Engineer: A cysteine in a loop, just ahead of a helix, marks this site on the SUF system NifU family Fe-S cluster assembly protein from Magnetococcales.

The target sequence is: MKIDRELYEEMILDHNRRPVHYMQIPRDANHHACGFNPLCGDEFTIHLRIEDGVIREAGFEGVGCAVSVASTSMMIESLEGLHMDEAEARFRRMTAFLHGDSAISDEEIQNLGKLQVLGGVLDFPDRIKCANLAWFILHAALKKDDNTVCTE

The starting design, a 64-residue minibinder, is: QELNLDDYDIEILSEMPLREGRILYDVILRDKETGERYAASLVIDSKTGELVDYFIKFRLRPRR

Predicted structure:
């Protein structure tokens, strides 16, 4: 599979220009996790309000490189209204996709929808951990894990 | 309101090459007069050195 470089770059710029729910913490957030990437200095906290198993609101705060901000912004945009189980499944598909796992099927990739554009990061291996960080933080936040996660 | 880079000390944290000879820099801008620091991204045309676009993400808290 191949991601159009122009589309990837437009996504990065758009999501850095107006990051979705950046520095916006839901008032009644009940799930959160913090993570950092020591190689790039990225550090984010993701906050969720989950009611009856459904993500009602999501936001994030912190600092990071353009790739990690865009990945987090796209992820946050995709979460509203999603059940926790589906968010967990999306984490597993996305991390397998960004790891280049040959076991992920074309159908599973198609189920990522617009998130497929993050695959453009595979042309920039040093930035794969930047793109992954948000997804590992999401995984931790879904479990109510208040430990810091690290992408190495 | 147009950003004047001469007003800031610039610390480059990372860069990402873009198409058409542009580079995106992730930076900390420190206002030379006030000392206030901002996390930002700058898009620079690598051929001319001109600032093509920029995004101010947020103001950083002062360090002690």
């Amino acid at each position: 599979m191949k991601i159009d470089r122009e589309l990837y770059e437009e996504m990065i710029l758009d999501h850095n220009r107006r990051p979705v729910h950046y520095m916006q913490i839901p008032r009644d957030a009940n799930h959160h996790a913090c993570g950092f990437n020591p190689l790039c200095g990225d550090e984010f906290t993701i906050h969720l309000r989950i009611e009856d198993g459904v993500i009602r609101e999501a936001g994030f705060e912190g600092v990071g490189c353009a790739v990690s901000v865009a990945s987090t912004s796209m992820m946050i945009e995709s979460l509203e209204g999603l059940h926790m189980d589906e968010a967990e499944a999306r984490f597993r598909r996305m991390t397998a996709f960004l790891h280049g796992d040959s076991a992920i099927s074309d159908e599973e990739i198609q189920n990522l929808g617009k998130l497929q554009v993050l695959g453009g990061v595979l042309d920039f291996p040093d930035r794969i951990k930047c793109a992954n960080l948000a997804w590992f933080i999401l995984h931790a936040a879904l479990k109510k894990d208040d430990n810091t996660v690290c992408t190495e | 309101q147009e950003l004047n880079l001469d007003d800031y000390d610039i610390e480059i944290l990372s860069e990402m090459p873009l198409r058409e000879g542009r580079i995106l820099y992730d930076v900390i801008l420190r206002d030379k007069e006030t000392g206030e620091r901002y996390a930002a991204s700058l898009v620079i045309d690598s051929k001319t050195g001109e600032l093509v676009d920029y995004f101010i993400k947020f103001r950083l808290r002062p360090r002690r």

Analyst: That is the target's Cys65, and the binder approaches it and the surrounding helices and loops with its strands. Every structure and outcome here is a computed prediction, untested by experiment. Each trial modifies the best design so far, the parent sequence.

Engineer: The first trial swaps the binder's Arg19 to Lys and Phe55 to Leu. Arg19, on strand 1, forms salt bridges with the target's Glu6 and Glu9, while Phe55, on strand 4, lies against its Leu13, Asn16 and Arg17.

Analyst: The modelled interaction gets much weaker, so both are dropped. The binder has no reliable placement from which to read contacts, and neither swap can be blamed individually.

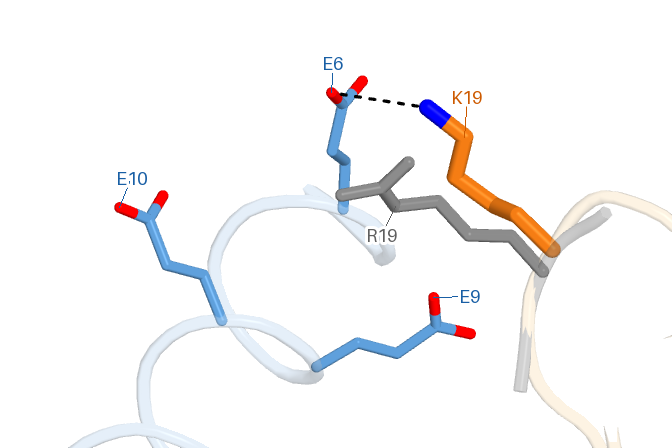
Arg19 to Lys near the target's Glu6, Glu9 and Glu10, with the old side chain gray, the new one orange and target residues blue. Each close-up shows one of several predicted models, with close polar atoms joined by dashes; only those that persist from model to model count as bonds in the text.

Engineer: What about Leu18 to Lys? That strand 1 leucine rests against the target's Glu9.

Analyst: It is expected to hurt badly, and leaves the binding position uncertain. Lysine beside glutamate sounds attractive, but this spot may need leucine's nonpolar bulk more than a complementary charge.

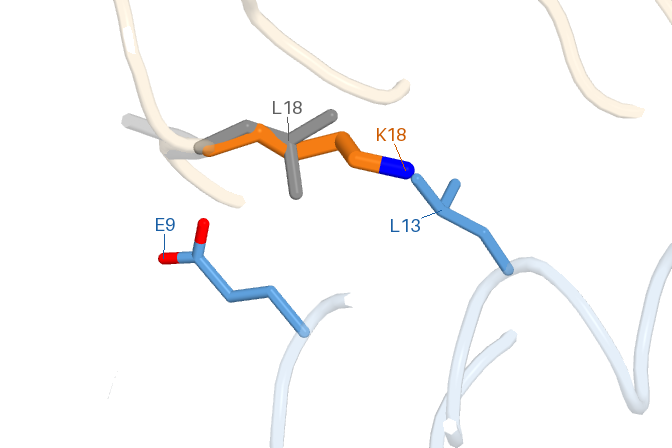
Leu18 to Lys, overlaid on the parent's pose, near the target's Glu9 and Leu13.

Engineer: Also on strand 1, Glu15 hydrogen-bonds through its backbone to the target's Arg127. What does Glu15 to Pro do?

Analyst: The modelled interaction holds steady, and the parent sequence stays. Proline keeps the bond, presumably because it uses the backbone carbonyl, which proline also has.

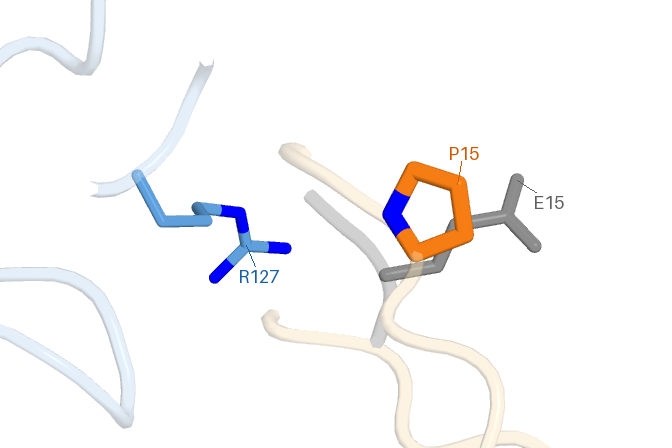
Glu15 to Pro beside the target's Arg127.

Engineer: Then Ser41 to Asp, on strand 3, where the serine only grazes the target's Asn16.

Analyst: That is expected to hurt, and no dependable arrangement emerges. One possibility is that the space there is too sheltered from water to accommodate a charge.

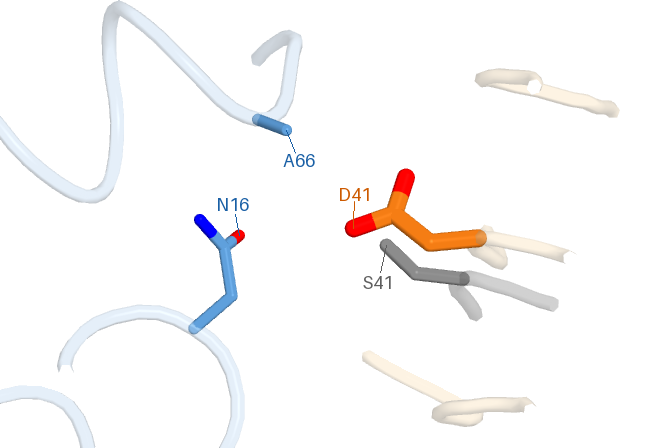
Ser41 to Asp near the target's Asn16 and Ala66.

Engineer: The binder's Lys57, on strand 4, hydrogen-bonds to the same Asn16. How does Lys57 to Ala fare?

Analyst: The modelled interaction weakens sharply, with no trustworthy pose. Alanine removes both the charged tip and most of the carbon chain, so an unfilled space could matter as much as the missing bond.

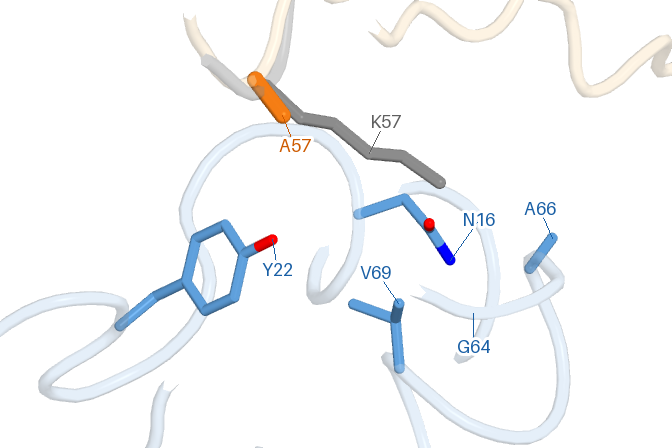
Lys57 to Ala, overlaid on the parent's pose, near the target's Asn16, Tyr22 and Val69.

Engineer: Next door is Phe58 to Lys. The ring contacts the target's Tyr22, Gly62 and Val63.

Analyst: The modelled interaction gets stronger, and this becomes the parent sequence. Lys58 touches only Val63, but the backbone of the binder's Lys57 now bonds to Tyr22. The binder's Asp26 gains a salt bridge with the target's Arg127 while losing its packing against Ala66. Perhaps a flexible chain lets the strand settle better than the ring does.

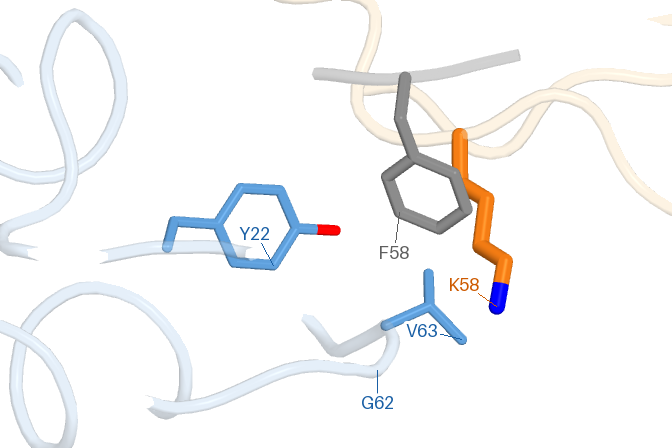
Phe58 to Lys beside the target's Tyr22, Gly62 and Val63.

Engineer: Back at the backbone bond to the target's Arg127, what about Glu15 to His?

Analyst: The predicted interaction is about the same, so Glu15 remains. Histidine keeps that bond, again suggesting that the side chain is secondary. The recently gained Asp26 salt bridge and Lys57 backbone bond both disappear, so they may contribute little.

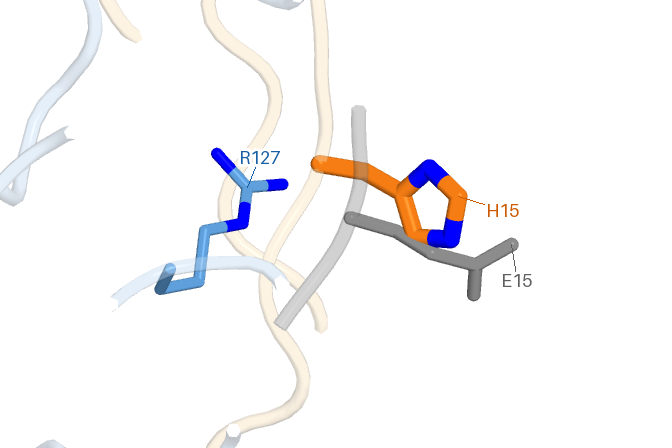
Glu15 to His beside the target's Arg127.

Engineer: Now Asp26 to Phe, on strand 2. Besides pairing with the target's Arg127, the aspartate touches Cys65 and hydrogen-bonds to the backbone of Ala66.

Analyst: The swap is expected to hurt severely, and the binder finds no convincing position. Ala66 begins a helix, where exposed backbone NH groups suit a small carboxylate. A phenyl ring cannot replace that bond and probably crowds the spot.

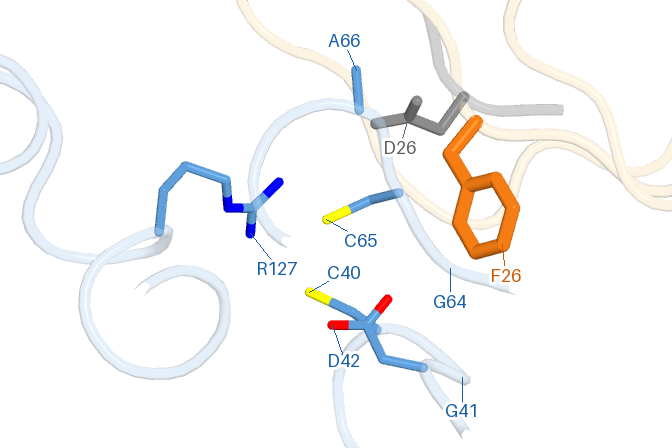
Asp26 to Phe near the target's Cys65, Ala66 and Arg127.

Engineer: This trial combines Val43 to Trp and Asp53 to Trp. On strand 3, Val43 just brushes the target's Leu13; on strand 4, Asp53 forms a salt bridge with its Arg17.

Analyst: Together they make the modelled interaction far weaker, without a clear pose. Added bulk, the loss of the acid, or both could be responsible.

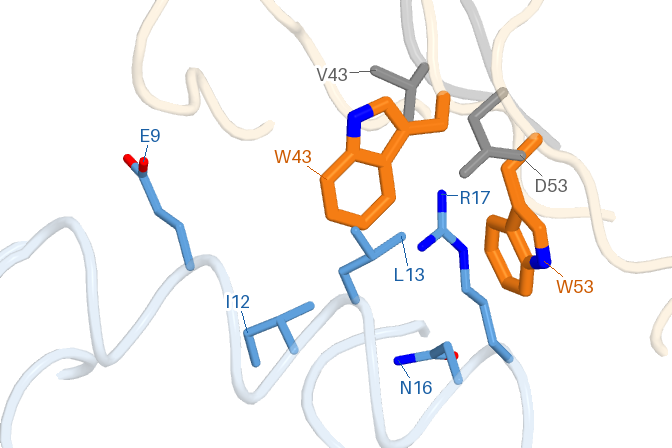
Val43 to Trp and Asp53 to Trp near the target's Leu13, Asn16 and Arg17.

Engineer: What about Glu15 to Thr with Asp26 to Glu? Glu15 has its backbone bond to the target's Arg127, and Asp26 engages Cys65, Ala66 and Arg127.

Analyst: The pair is expected to hurt, and is set aside. Thr15 preserves the backbone bond. Glu26 touches Cys65 and Ala66 but loses both the hydrogen bond and the salt bridge. That makes the longer acid the likelier cause, although this trial cannot separate the swaps.

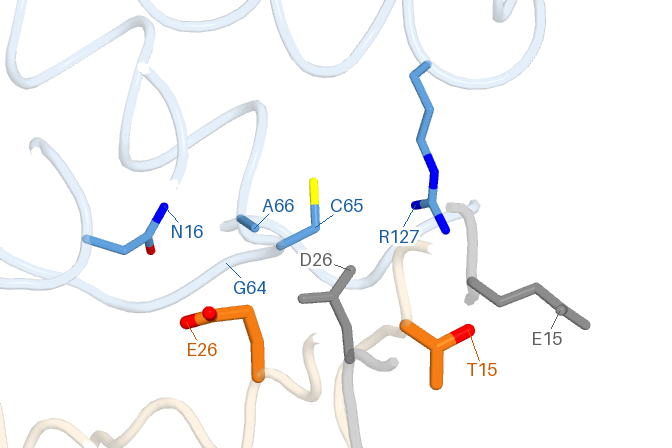
Glu15 to Thr and Asp26 to Glu near the target's Cys65, Ala66 and Arg127.

Engineer: Next is Phe55 to Met, where the ring lies against the target's Leu13, Asn16 and Arg17.

Analyst: This is expected to help, and Met55 joins the parent sequence. It keeps the same partners, and the binder's Asp26 packs against the target's Ala66 again, although the bonds from the binder's Ser14 and Asp26 to Arg127 vanish. A flexible, unbranched chain may follow the helix surface better than a rigid ring.

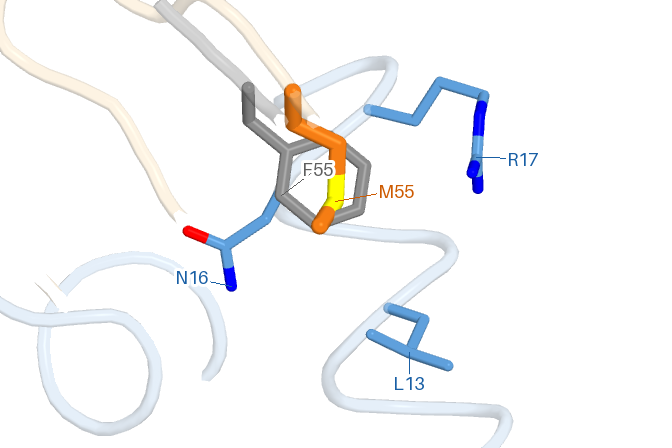
Phe55 to Met against the target's Leu13, Asn16 and Arg17.

Engineer: And Val43 to Phe alone, from that light contact with the target's Leu13?

Analyst: The modelled interaction becomes much weaker, and the binder's placement is unresolved. Both trials with an aromatic here go the same way, suggesting that a light contact need not mean spare room.

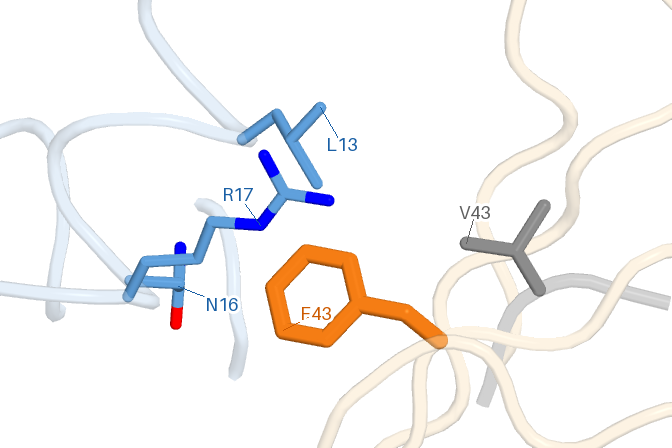
Val43 to Phe near the target's Leu13, Asn16 and Arg17.

Engineer: On strand 1 come Leu13 to Arg and Arg19 to Thr. The binder's Leu13 has no consistent target contact. Arg19 touches the target's Arg5, forms salt bridges with Glu6 and Glu9, and bonds to Glu9 through its backbone.

Analyst: The modelled interaction strengthens, and both swaps are carried forward. Thr19 keeps the backbone bond and adds another hydrogen bond to Glu9, while the binder's Arg22 takes over the salt bridge to it. The new Arg13 skims the target's Cys40 and Gly41. The rearrangement around Glu9 is a plausible explanation, but neither swap is isolated.

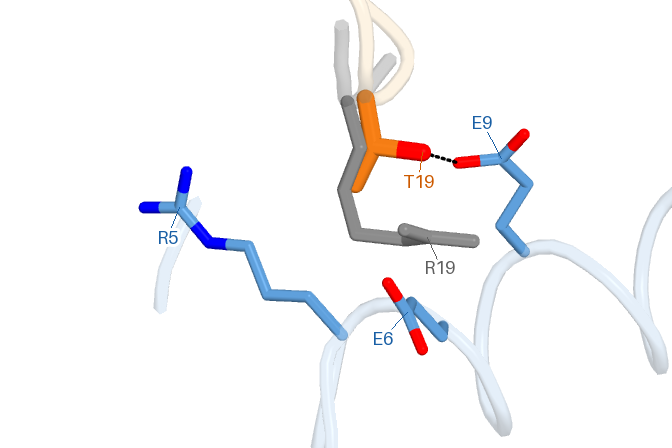
Arg19 to Thr near the target's Arg5, Glu6 and Glu9.

Engineer: What does Arg61 to Pro do? It sits in a binder loop with no lasting target contact.

Analyst: It leaves the modelled interaction essentially unchanged, and is not kept. Proline makes no steady contact either, so this position seems to lie outside the interface.

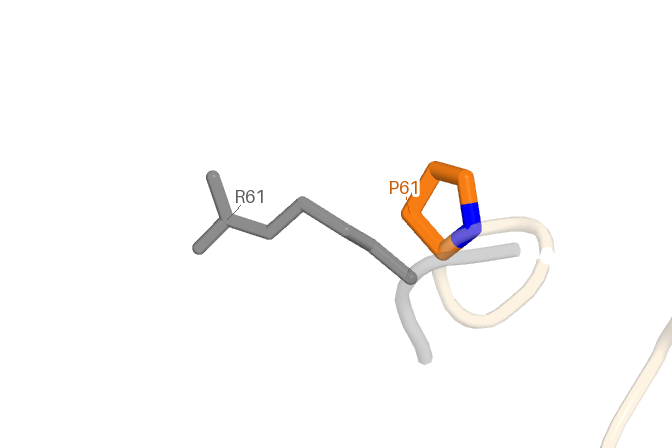
Arg61 to Pro, with no target residue close enough to draw.

Engineer: Now Glu15 to Tyr with Leu24 to Phe. Glu15 makes the backbone bond to the target's Arg127, and Leu24, on strand 2, sits against its Ala66.

Analyst: They are expected to hurt greatly, and no reliable pose results. Since position 15 tolerates proline and histidine, crowding by Phe24 is a reasonable suspicion, but tyrosine cannot be excluded.

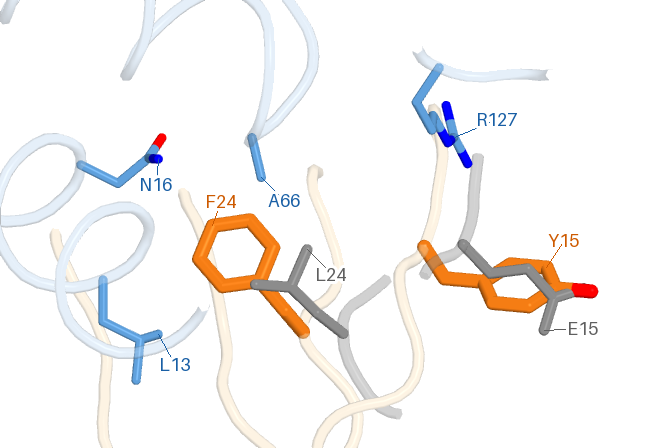
Glu15 to Tyr and Leu24 to Phe near the target's Leu13, Ala66 and Arg127.

Engineer: How about Lys57 to Leu? The lysine currently hydrogen-bonds to the target's Asn16 and the backbone of its Gly64.

Analyst: The modelled interaction gets stronger, making this the parent sequence. Leu57 trades those bonds for packing against the target's Tyr22, Val63 and Val69, and the binder's Ala39 now meets Val63. Taken with the alanine result, this suggests a hydrophobic patch that needs filling, which lysine's carbon chain may partly accomplish.

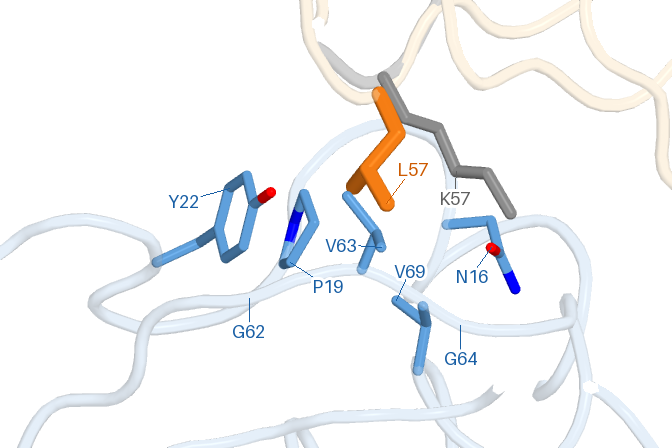
Lys57 to Leu among the target's Tyr22, Val63 and Val69.

Engineer: Then Glu20 to Lys with Arg63 to Pro, both in binder loops and neither regularly touching the target.

Analyst: The predicted interaction stays level, so neither is adopted. Lys20 only skims the target's Glu6, Pro63 remains out of contact, and the binder's Met16 loses its packing against the target's Ile12. An opposite charge at the rim apparently offers little here.

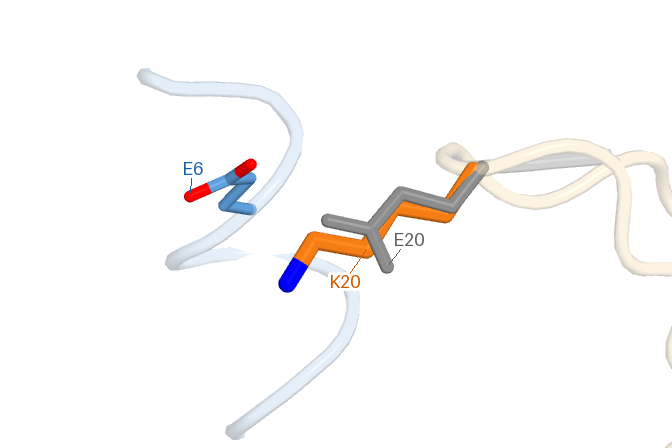
Glu20 to Lys near the target's Glu6.

Engineer: What about Asp26 to Glu by itself? The aspartate touches the target's Cys65 and Ala66 and bonds to the Ala66 backbone.

Analyst: The modelled interaction gets far weaker, so Asp26 stays. Glu26 retains those contacts and even adds a salt bridge with Arg127, so the local contacts don't explain it. Elsewhere, the binder's Met16, Pro17 and Ala39 come away from the target's Ile12, Phe124 and Val63, respectively. The extra methylene may shift the whole binder.

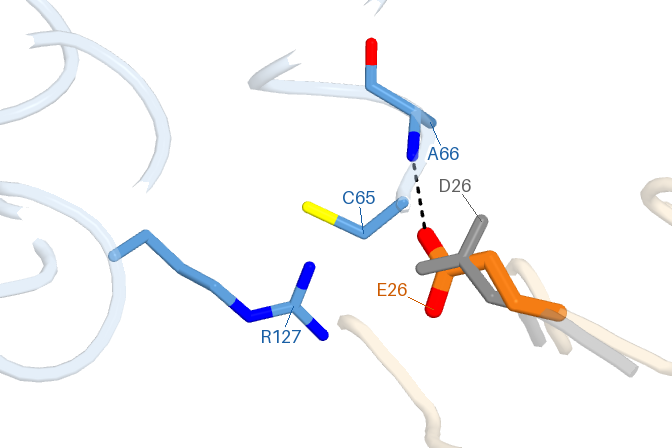
Asp26 to Glu beside the target's Cys65, Ala66 and Arg127.

Engineer: Which design comes out best overall?

Analyst: The one carrying Leu13 to Arg, Arg19 to Thr, Phe55 to Met, Lys57 to Leu and Phe58 to Lys. Its modelled interaction is much stronger than the starting design's, and its interface is predicted with confidence.

Its sequence is: QELNLDDYDIEIRSEMPLTEGRILYDVILRDKETGERYAASLVIDSKTGELVDYMILKRLRPRR

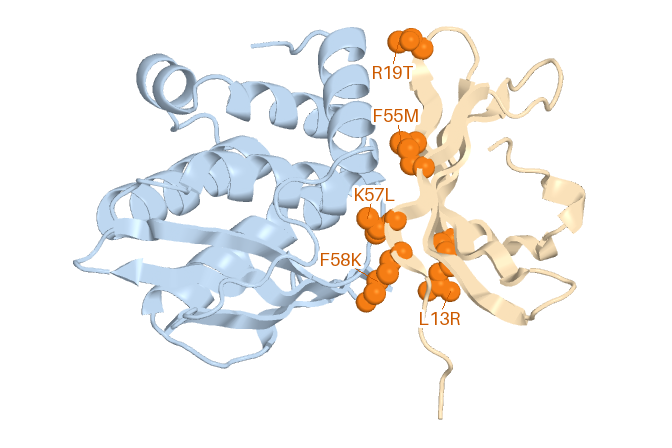
The final complex, with the target pale blue, the binder pale orange and the side chains that differ from the start as orange spheres.

Engineer: So what does this target want from a binder?

Analyst: The predictions favor a short acid at binder position 26, meeting the target's Cys65 and the Ala66 backbone. On strand 4, they favor flexible methionine at 55 against the target's Leu13, Asn16 and Arg17, leucine at 57 filling the patch of Tyr22, Val63 and Val69, and lysine over phenylalanine at 58.

Around the target's Glu9, the best design uses Leu18 for packing, Thr19 for hydrogen bonds and Arg22 for a salt bridge, though the threonine's benefit is inseparable from that of the binder's Arg13. Binder Leu24 against Ala66 and Asp53 paired with Arg17 seem worth keeping, but neither is swapped alone. Position 15 contributes through its backbone and allows some variety, as do loop positions 20, 61 and 63.

The predictions disfavor lysine at 18, aspartate at 41, aromatics at 43, alanine at 57, and glutamate or phenylalanine at 26. Overall, they suggest that side chains of the right size and shape matter more here than additional salt bridges.